# Designing a nanobody against a bacterial DUF4143 protein

The target is a DUF4143 domain-containing protein from bacteria, possibly just one domain of it.

Target sequence: MGHILENVVYLELLRRGYDVFVGKVDELEVDFVAMEPKKTIYYQVAASVRDETTLKRELTPLQKITDHYPKIILTLDEDPEADYEGIRRINVLDWLIGTIE

Starting nanobody, numbered sequentially along the chain: QVQLQESGGGLVQPGGSLRLSCIASGRTSSIIAMGWFRQVPGKERTFVSGILWKFDRTYYVNSVKGRFTISRDRAKNTVYLQMNSLKPEDTAVYYCAADSSSSPEDYWGQGTQVTVSS

None of these binders has been made or tested, and both the structures and the effects on binding are predictions.

## Around the target's first helix

Binder Ile32, in CDR1, rests against target Leu5 and Leu76, while binder Asp106, in CDR3, touches target Gly2 and hydrogen-bonds to the side chain and backbone of target His3. What do I32L and D106S do together?

Predicted affinity is about the same, so the starting design remains the current lead. Leu32 keeps the old contacts and adds target Leu93, whereas Ser106 retains only the bond to the His3 backbone. A gain may offset a loss, or neither substitution may matter much.

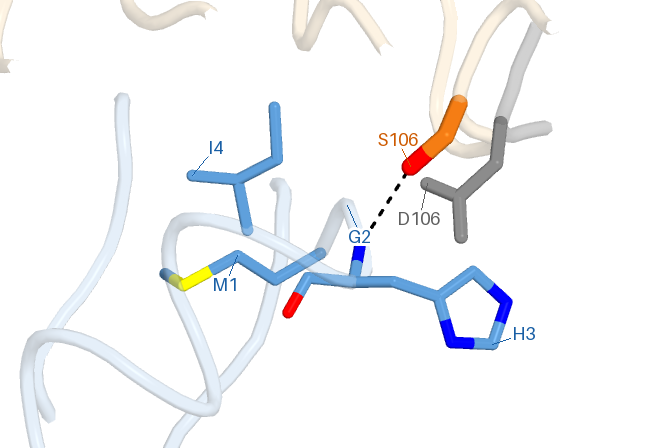
D106S beside target Gly2, His3 and Ile4, with the old side chain in gray, the new one in orange and target residues in blue. The close-ups each come from a single predicted structure, whose polar contacts are dashed; a bond that most other predictions lack is treated as absent in the text.

Binder Gly35, in CDR1, only grazes target Ile4. What happens when G35Y puts an aromatic ring there?

The calculation strongly disfavors this variant and finds no reliable placement for it on the target. One plausible reading is that the space beside Ile4 is too tight for a ring.

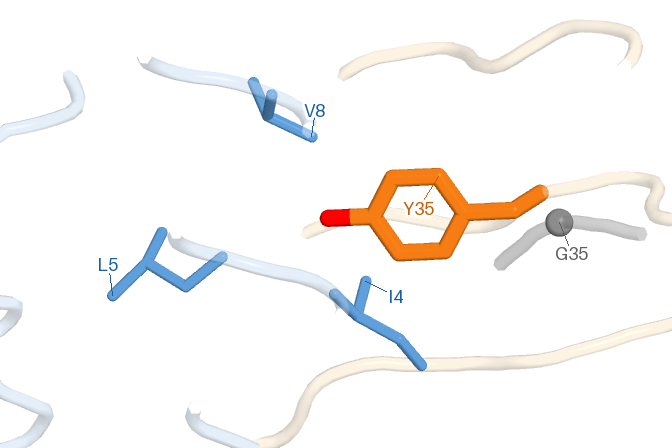
G35Y with target Ile4, Leu5 and Val8.

Binder Ser102, in CDR3, has no lasting contact with the target. Does the longer polar side chain of S102N make a difference?

No appreciable change in affinity is expected, and the substitution is not kept. In this design, asparagine finds no regular partner either.

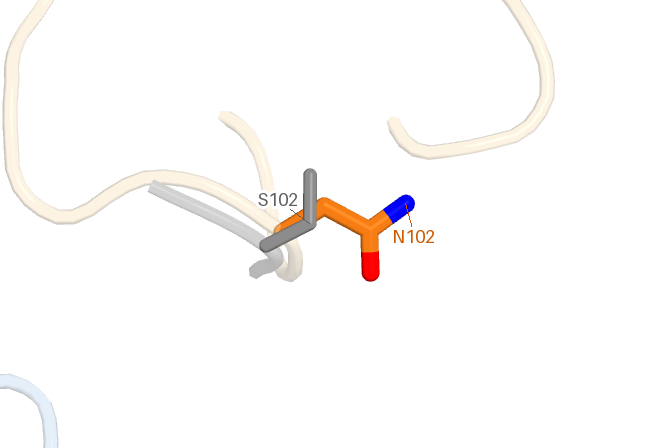
S102N, with no target residue near enough to draw.

Binder Ala97, in CDR3, lies against target Ile4, the same residue that binder Gly35 brushes. How does G35R fare when paired with A97V?

The pair is expected to reduce affinity sharply, and no dependable complex emerges. Both substitutions add bulk near Ile4, so crowding is a reasonable guess, though their effects cannot be separated.

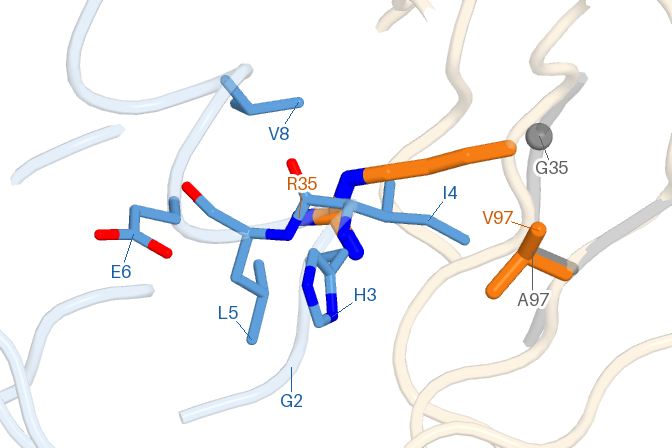
G35R and A97V, laid onto the earlier design's pose, with target His3, Ile4, Leu5 and Val8.

Binder Asp99, in CDR3, touches target Gly2, Ile4 and Leu5 and hydrogen-bonds to the backbone of Ile4 and Leu5. What follows when D99E lengthens this acid by one carbon?

The calculation has no real preference, and the current lead keeps aspartate. Glu99 preserves those contacts and adds a bond to the Gly2 backbone. The first turn of a helix exposes backbone NH groups that suit a carboxylate, and either acid appears able to reach them.

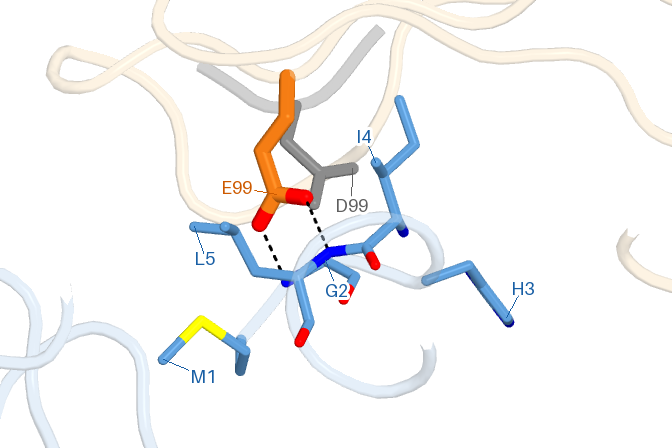
D99E with the target stretch from Met1 to Leu5.

## The CDR2 side

Binder Tyr59 lies across target Val8, Leu11 and Glu12 and hydrogen-bonds to Glu12, while binder Gly50 has no consistent target partner. What is the effect of G50S together with Y59Q?

This variant is expected to hurt binding badly, and its position on the target becomes uncertain. Glutamine can form hydrogen bonds but lacks the ring that covers Val8 and Leu11. Serine might also crowd a site suited to glycine, so either substitution could be responsible.

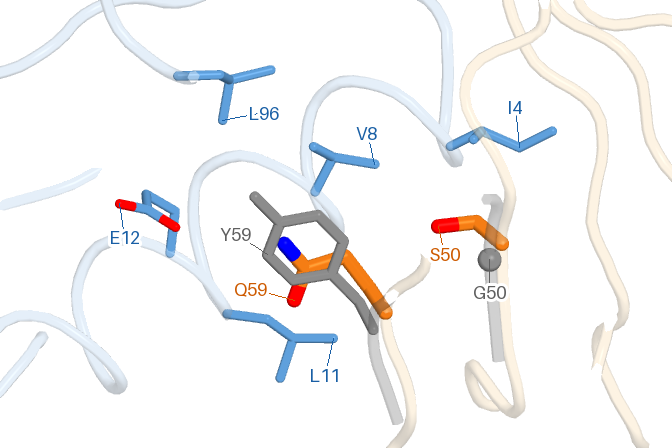
Y59Q and G50S with target Ile4, Val8, Leu11, Glu12 and Leu96.

Binder Arg57 donates a hydrogen bond to the backbone of target Leu96. What does trimming it with R57A do?

Predicted affinity hardly moves, and the current lead stands. Ala57 no longer engages the target. Binder Ile32 also loses target Leu5, binder Leu52 loses target Leu96, and binder Tyr59 loses its bond to target Glu12. These losses do not explain the neutral result, but they suggest that the arginine's bond is dispensable here.

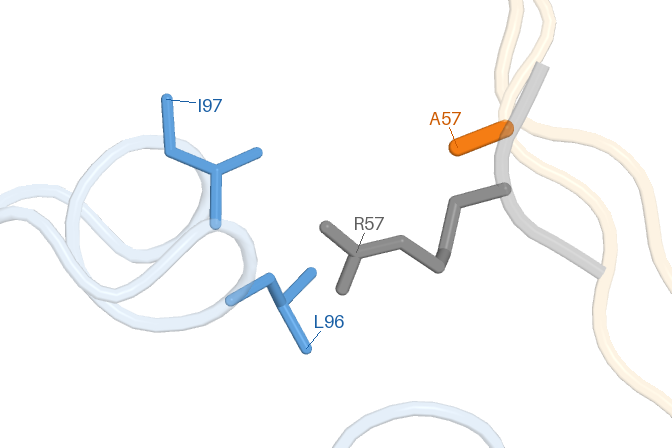
R57A with target Leu96 and Ile97.

## CDR1 and CDR3 at the target's N-terminal end

Binder Pro104, in CDR3, makes only glancing contact with target Met1. How does the design respond to P104V?

The substitution is computed to be about neutral and is left behind. Val104 has no persistent target contact, although binder Phe55 picks up target Leu93 elsewhere. The loop apparently does not depend on proline's rigidity.

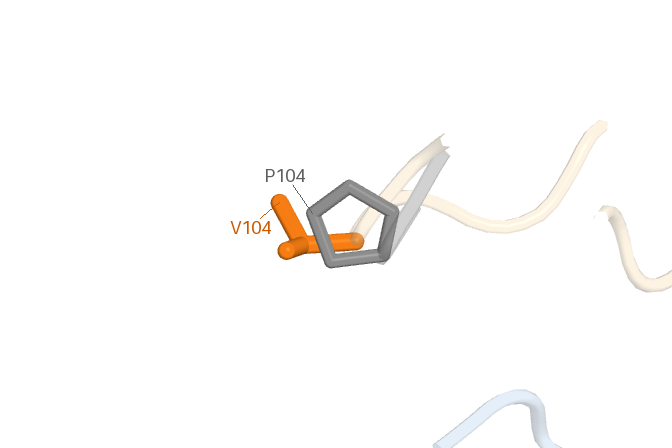
P104V, with no target residue close enough to show.

Binder Gly35 still sits just within reach of target Ile4. What if G35E supplies a flexible, acidic side chain?

A large loss of affinity is expected, with no trustworthy binding arrangement. Burying a charge beside isoleucine would be costly, but uncharged tyrosine fares poorly too, so bulk is the simpler common explanation.

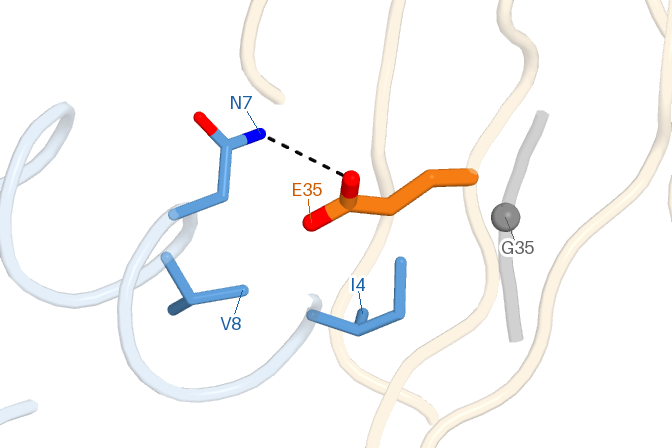
G35E with target Ile4, Asn7 and Val8.

Binder Ile32 contacts target Leu5 and Leu76. What comes of shrinking it to a methyl group with I32A?

The calculation favors this variant, which becomes the current lead. Ala32 keeps only Leu76, but binder Leu52 and Phe55 now reach target Leu93, and binder Ser101 meets target Leu76. Meanwhile, binder Phe37 loses target Ile4, and binder Tyr59 loses target Glu12. Since leucine at position 32 brought no net change alongside D106S, a smaller residue may be what lets the neighboring loops settle differently.

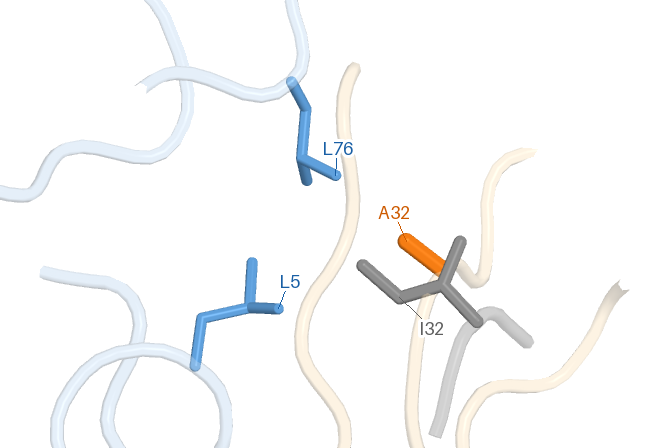
I32A with target Leu5 and Leu76.

In the current lead, binder Ala33 touches target Ile4. Binder Asp99 touches target Gly2, Ile4 and Leu5 and bonds to the target backbone from His3 to Leu5. What happens with A33I and D99E combined?

The combination is expected to enhance affinity, and both substitutions join I32A in the current lead. Ile33 covers Leu5 as well as Ile4, while Glu99 lies against His3, Ile4 and Leu5 and keeps the backbone bonds to Ile4 and Leu5. Binder Phe37 gains target Gly2 and Ile4, binder Tyr59 regains its bond to target Glu12, and binder Trp108 leaves target His3. Fuller hydrophobic coverage by Ile33 is a plausible cause, since D99E alone was neutral earlier, but neither substitution is isolated in this background.

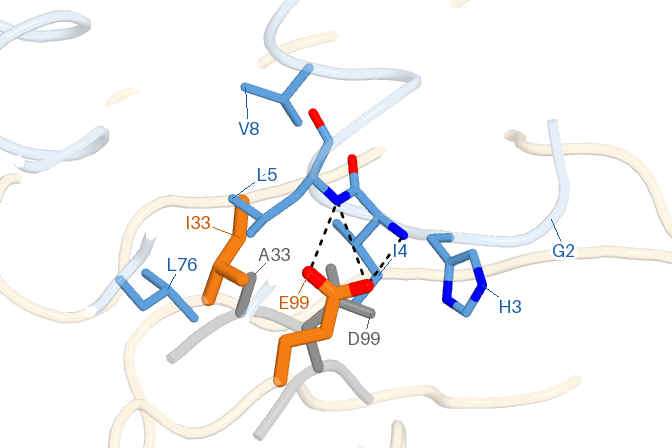
A33I and D99E with target His3, Ile4, Leu5 and Val8.

## The hydrophobic center and its polar rim

Binder Arg57 now forms a salt bridge with target Glu12, sits near the like charge of target Arg15 and bonds to the target Leu96 backbone. Binder Gly35 still skims target Ile4. How do G35N and R57H fare together?

They are heavily disfavored by the calculation. Asn35 contacts Ile4, and His57 trades the arginine's interactions for contact with target Ile97. Among other shifts, binder Ile33 loses target Ile4 and Leu5, and binder Ala32 moves from target Leu76 to Leu93. A side chain at position 35 may displace CDR1, consistent with the other variants there, although R57H could contribute.

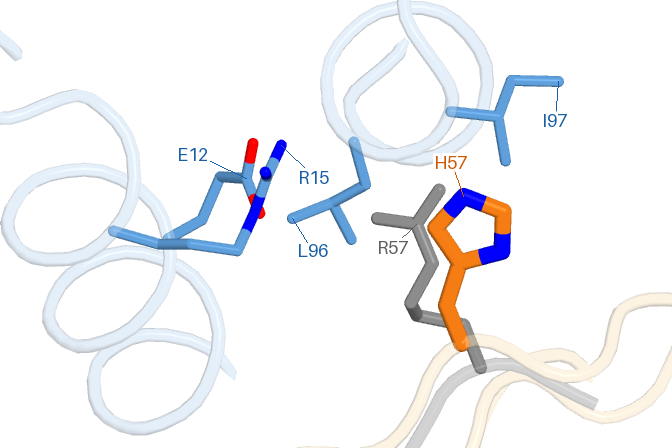
R57H with target Glu12, Arg15, Leu96 and Ile97.

Binder Ser101, in CDR3, rests against target Leu76. What does the positive charge of S101R do?

Expected affinity is essentially unchanged, so serine stays. Arg101 forms a salt bridge with target Glu78, but binder Glu99, while gaining target Leu76, loses its hold on target His3 and Ile4. The new ion pair may simply compensate for a poorer fit at the start of the helix.

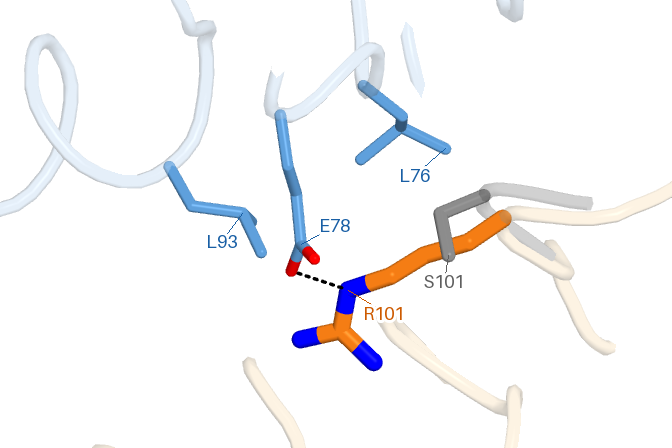
S101R with target Leu76, Glu78 and Leu93.

Binder Ile33 nestles against target Ile4 and Leu5. What about the larger hydrophobic surface of I33W?

It is expected to hurt greatly, and the model cannot place this variant with confidence. A site that accepts alanine and isoleucine probably lacks room for a rigid indole ring.

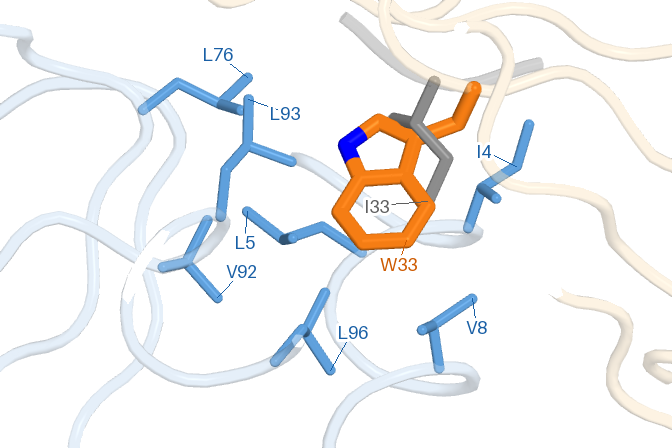
I33W with target Ile4, Leu5, Val8, Leu76 and Leu93.

Binder Ser102 still has no stable target partner. What does S102N do in a design carrying I32A, A33I and D99E?

Here it is expected to help, and it enters the current lead. Asn102 lies against target Arg50 and Glu78 and hydrogen-bonds to both. It also bonds to the Glu78 backbone, while its own backbone pairs with that of target Leu76, and binder Ser101 gains contact with Glu78. An amide can both donate and accept hydrogen bonds, which suits neighboring acidic and basic groups. Because S102N was neutral in the starting design, the intervening substitutions probably bring the loop within reach.

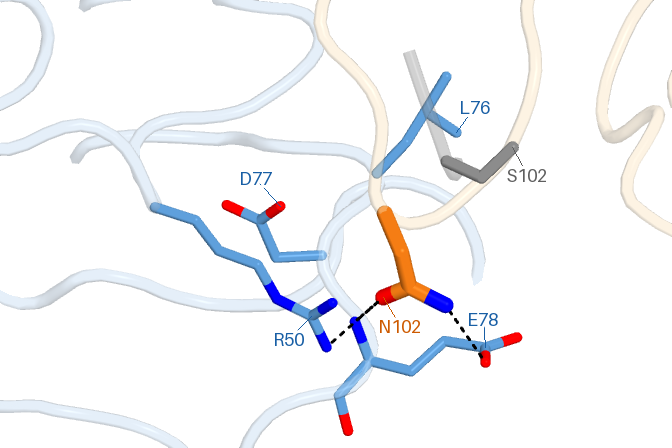
S102N with target Arg50, Leu76, Asp77 and Glu78.

Binder Leu52, in CDR2, leans on target Leu96. What happens when L52G removes its side chain?

The calculation points to a steep drop in affinity. Gly52 makes no sustained contact, and although binder Phe55 gains target Leu93 and Leu96, binder Tyr59 loses target Glu12 and binder Asn102 loses its backbone pairing with target Leu76. Leucine likely both covers a hydrophobic patch and steadies the binder's orientation.

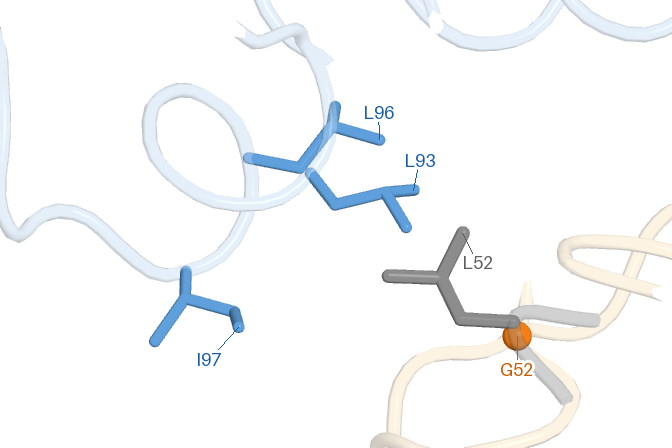
L52G with target Leu93, Leu96 and Ile97.

Binder Asn102 hydrogen-bonds with target Arg50, Glu78 and the Leu76 backbone. How does N102H, offering another polar side chain, compare?

It is expected to reduce affinity, so asparagine stays. His102 has no regular target contact, binder Ser101 loses Glu78, and binder Ile33 exchanges target Val8 for Leu93. The ring presumably cannot reproduce the amide's geometry, just as serine may be too short.

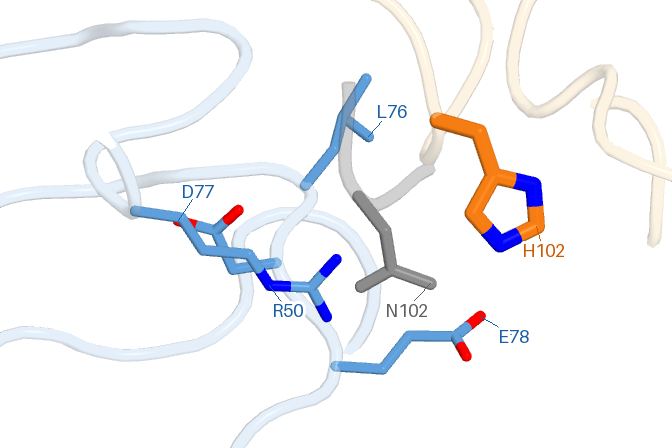
N102H with target Arg50, Leu76, Asp77 and Glu78.

## The interface as a whole

The best design carries I32A, A33I, D99E and S102N, and the calculation strongly favors it over the starting nanobody.

Final sequence: QVQLQESGGGLVQPGGSLRLSCIASGRTSSIAIMGWFRQVPGKERTFVSGILWKFDRTYYVNSVKGRFTISRDRAKNTVYLQMNSLKPEDTAVYYCAAESSNSPEDYWGQGTQVTVSS

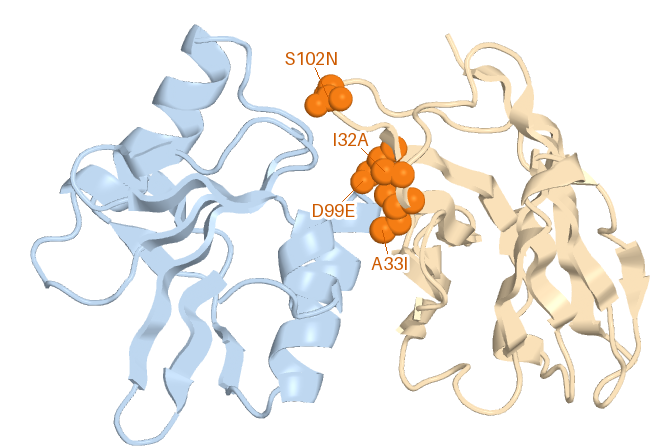
The whole final complex, with the target in pale blue, the binder in pale orange and the side chains that differ from the start as orange spheres.

The predictions favor a close hydrophobic fit over the target's first helix. Binder Ile33, Phe37, Phe47 and Ala97 surround target Ile4, while binder Tyr59 covers target Val8 and Leu11 and bonds to Glu12. Alongside them, binder Leu52 and Phe55 meet target Leu96 and Ile97. In CDR1, the preferred pattern is a small residue at 32, a medium aliphatic one at 33 (favored together with Glu99) and glycine at 35.

For polar contacts, the favored design places an acid at binder position 99 against the backbone at the start of the target helix. Asparagine at binder position 102 engages target Arg50 and Glu78, a predicted benefit that appears only with the other retained substitutions in place.

The predictions argue against adding a side chain at binder position 35, or using tryptophan at 33, glycine at 52, histidine at 102 or G50S with Y59Q. Binder positions 57, 101, 104 and 106 each tolerate a substitution in at least one background, and an extra contact alone, even a salt bridge, need not raise predicted affinity.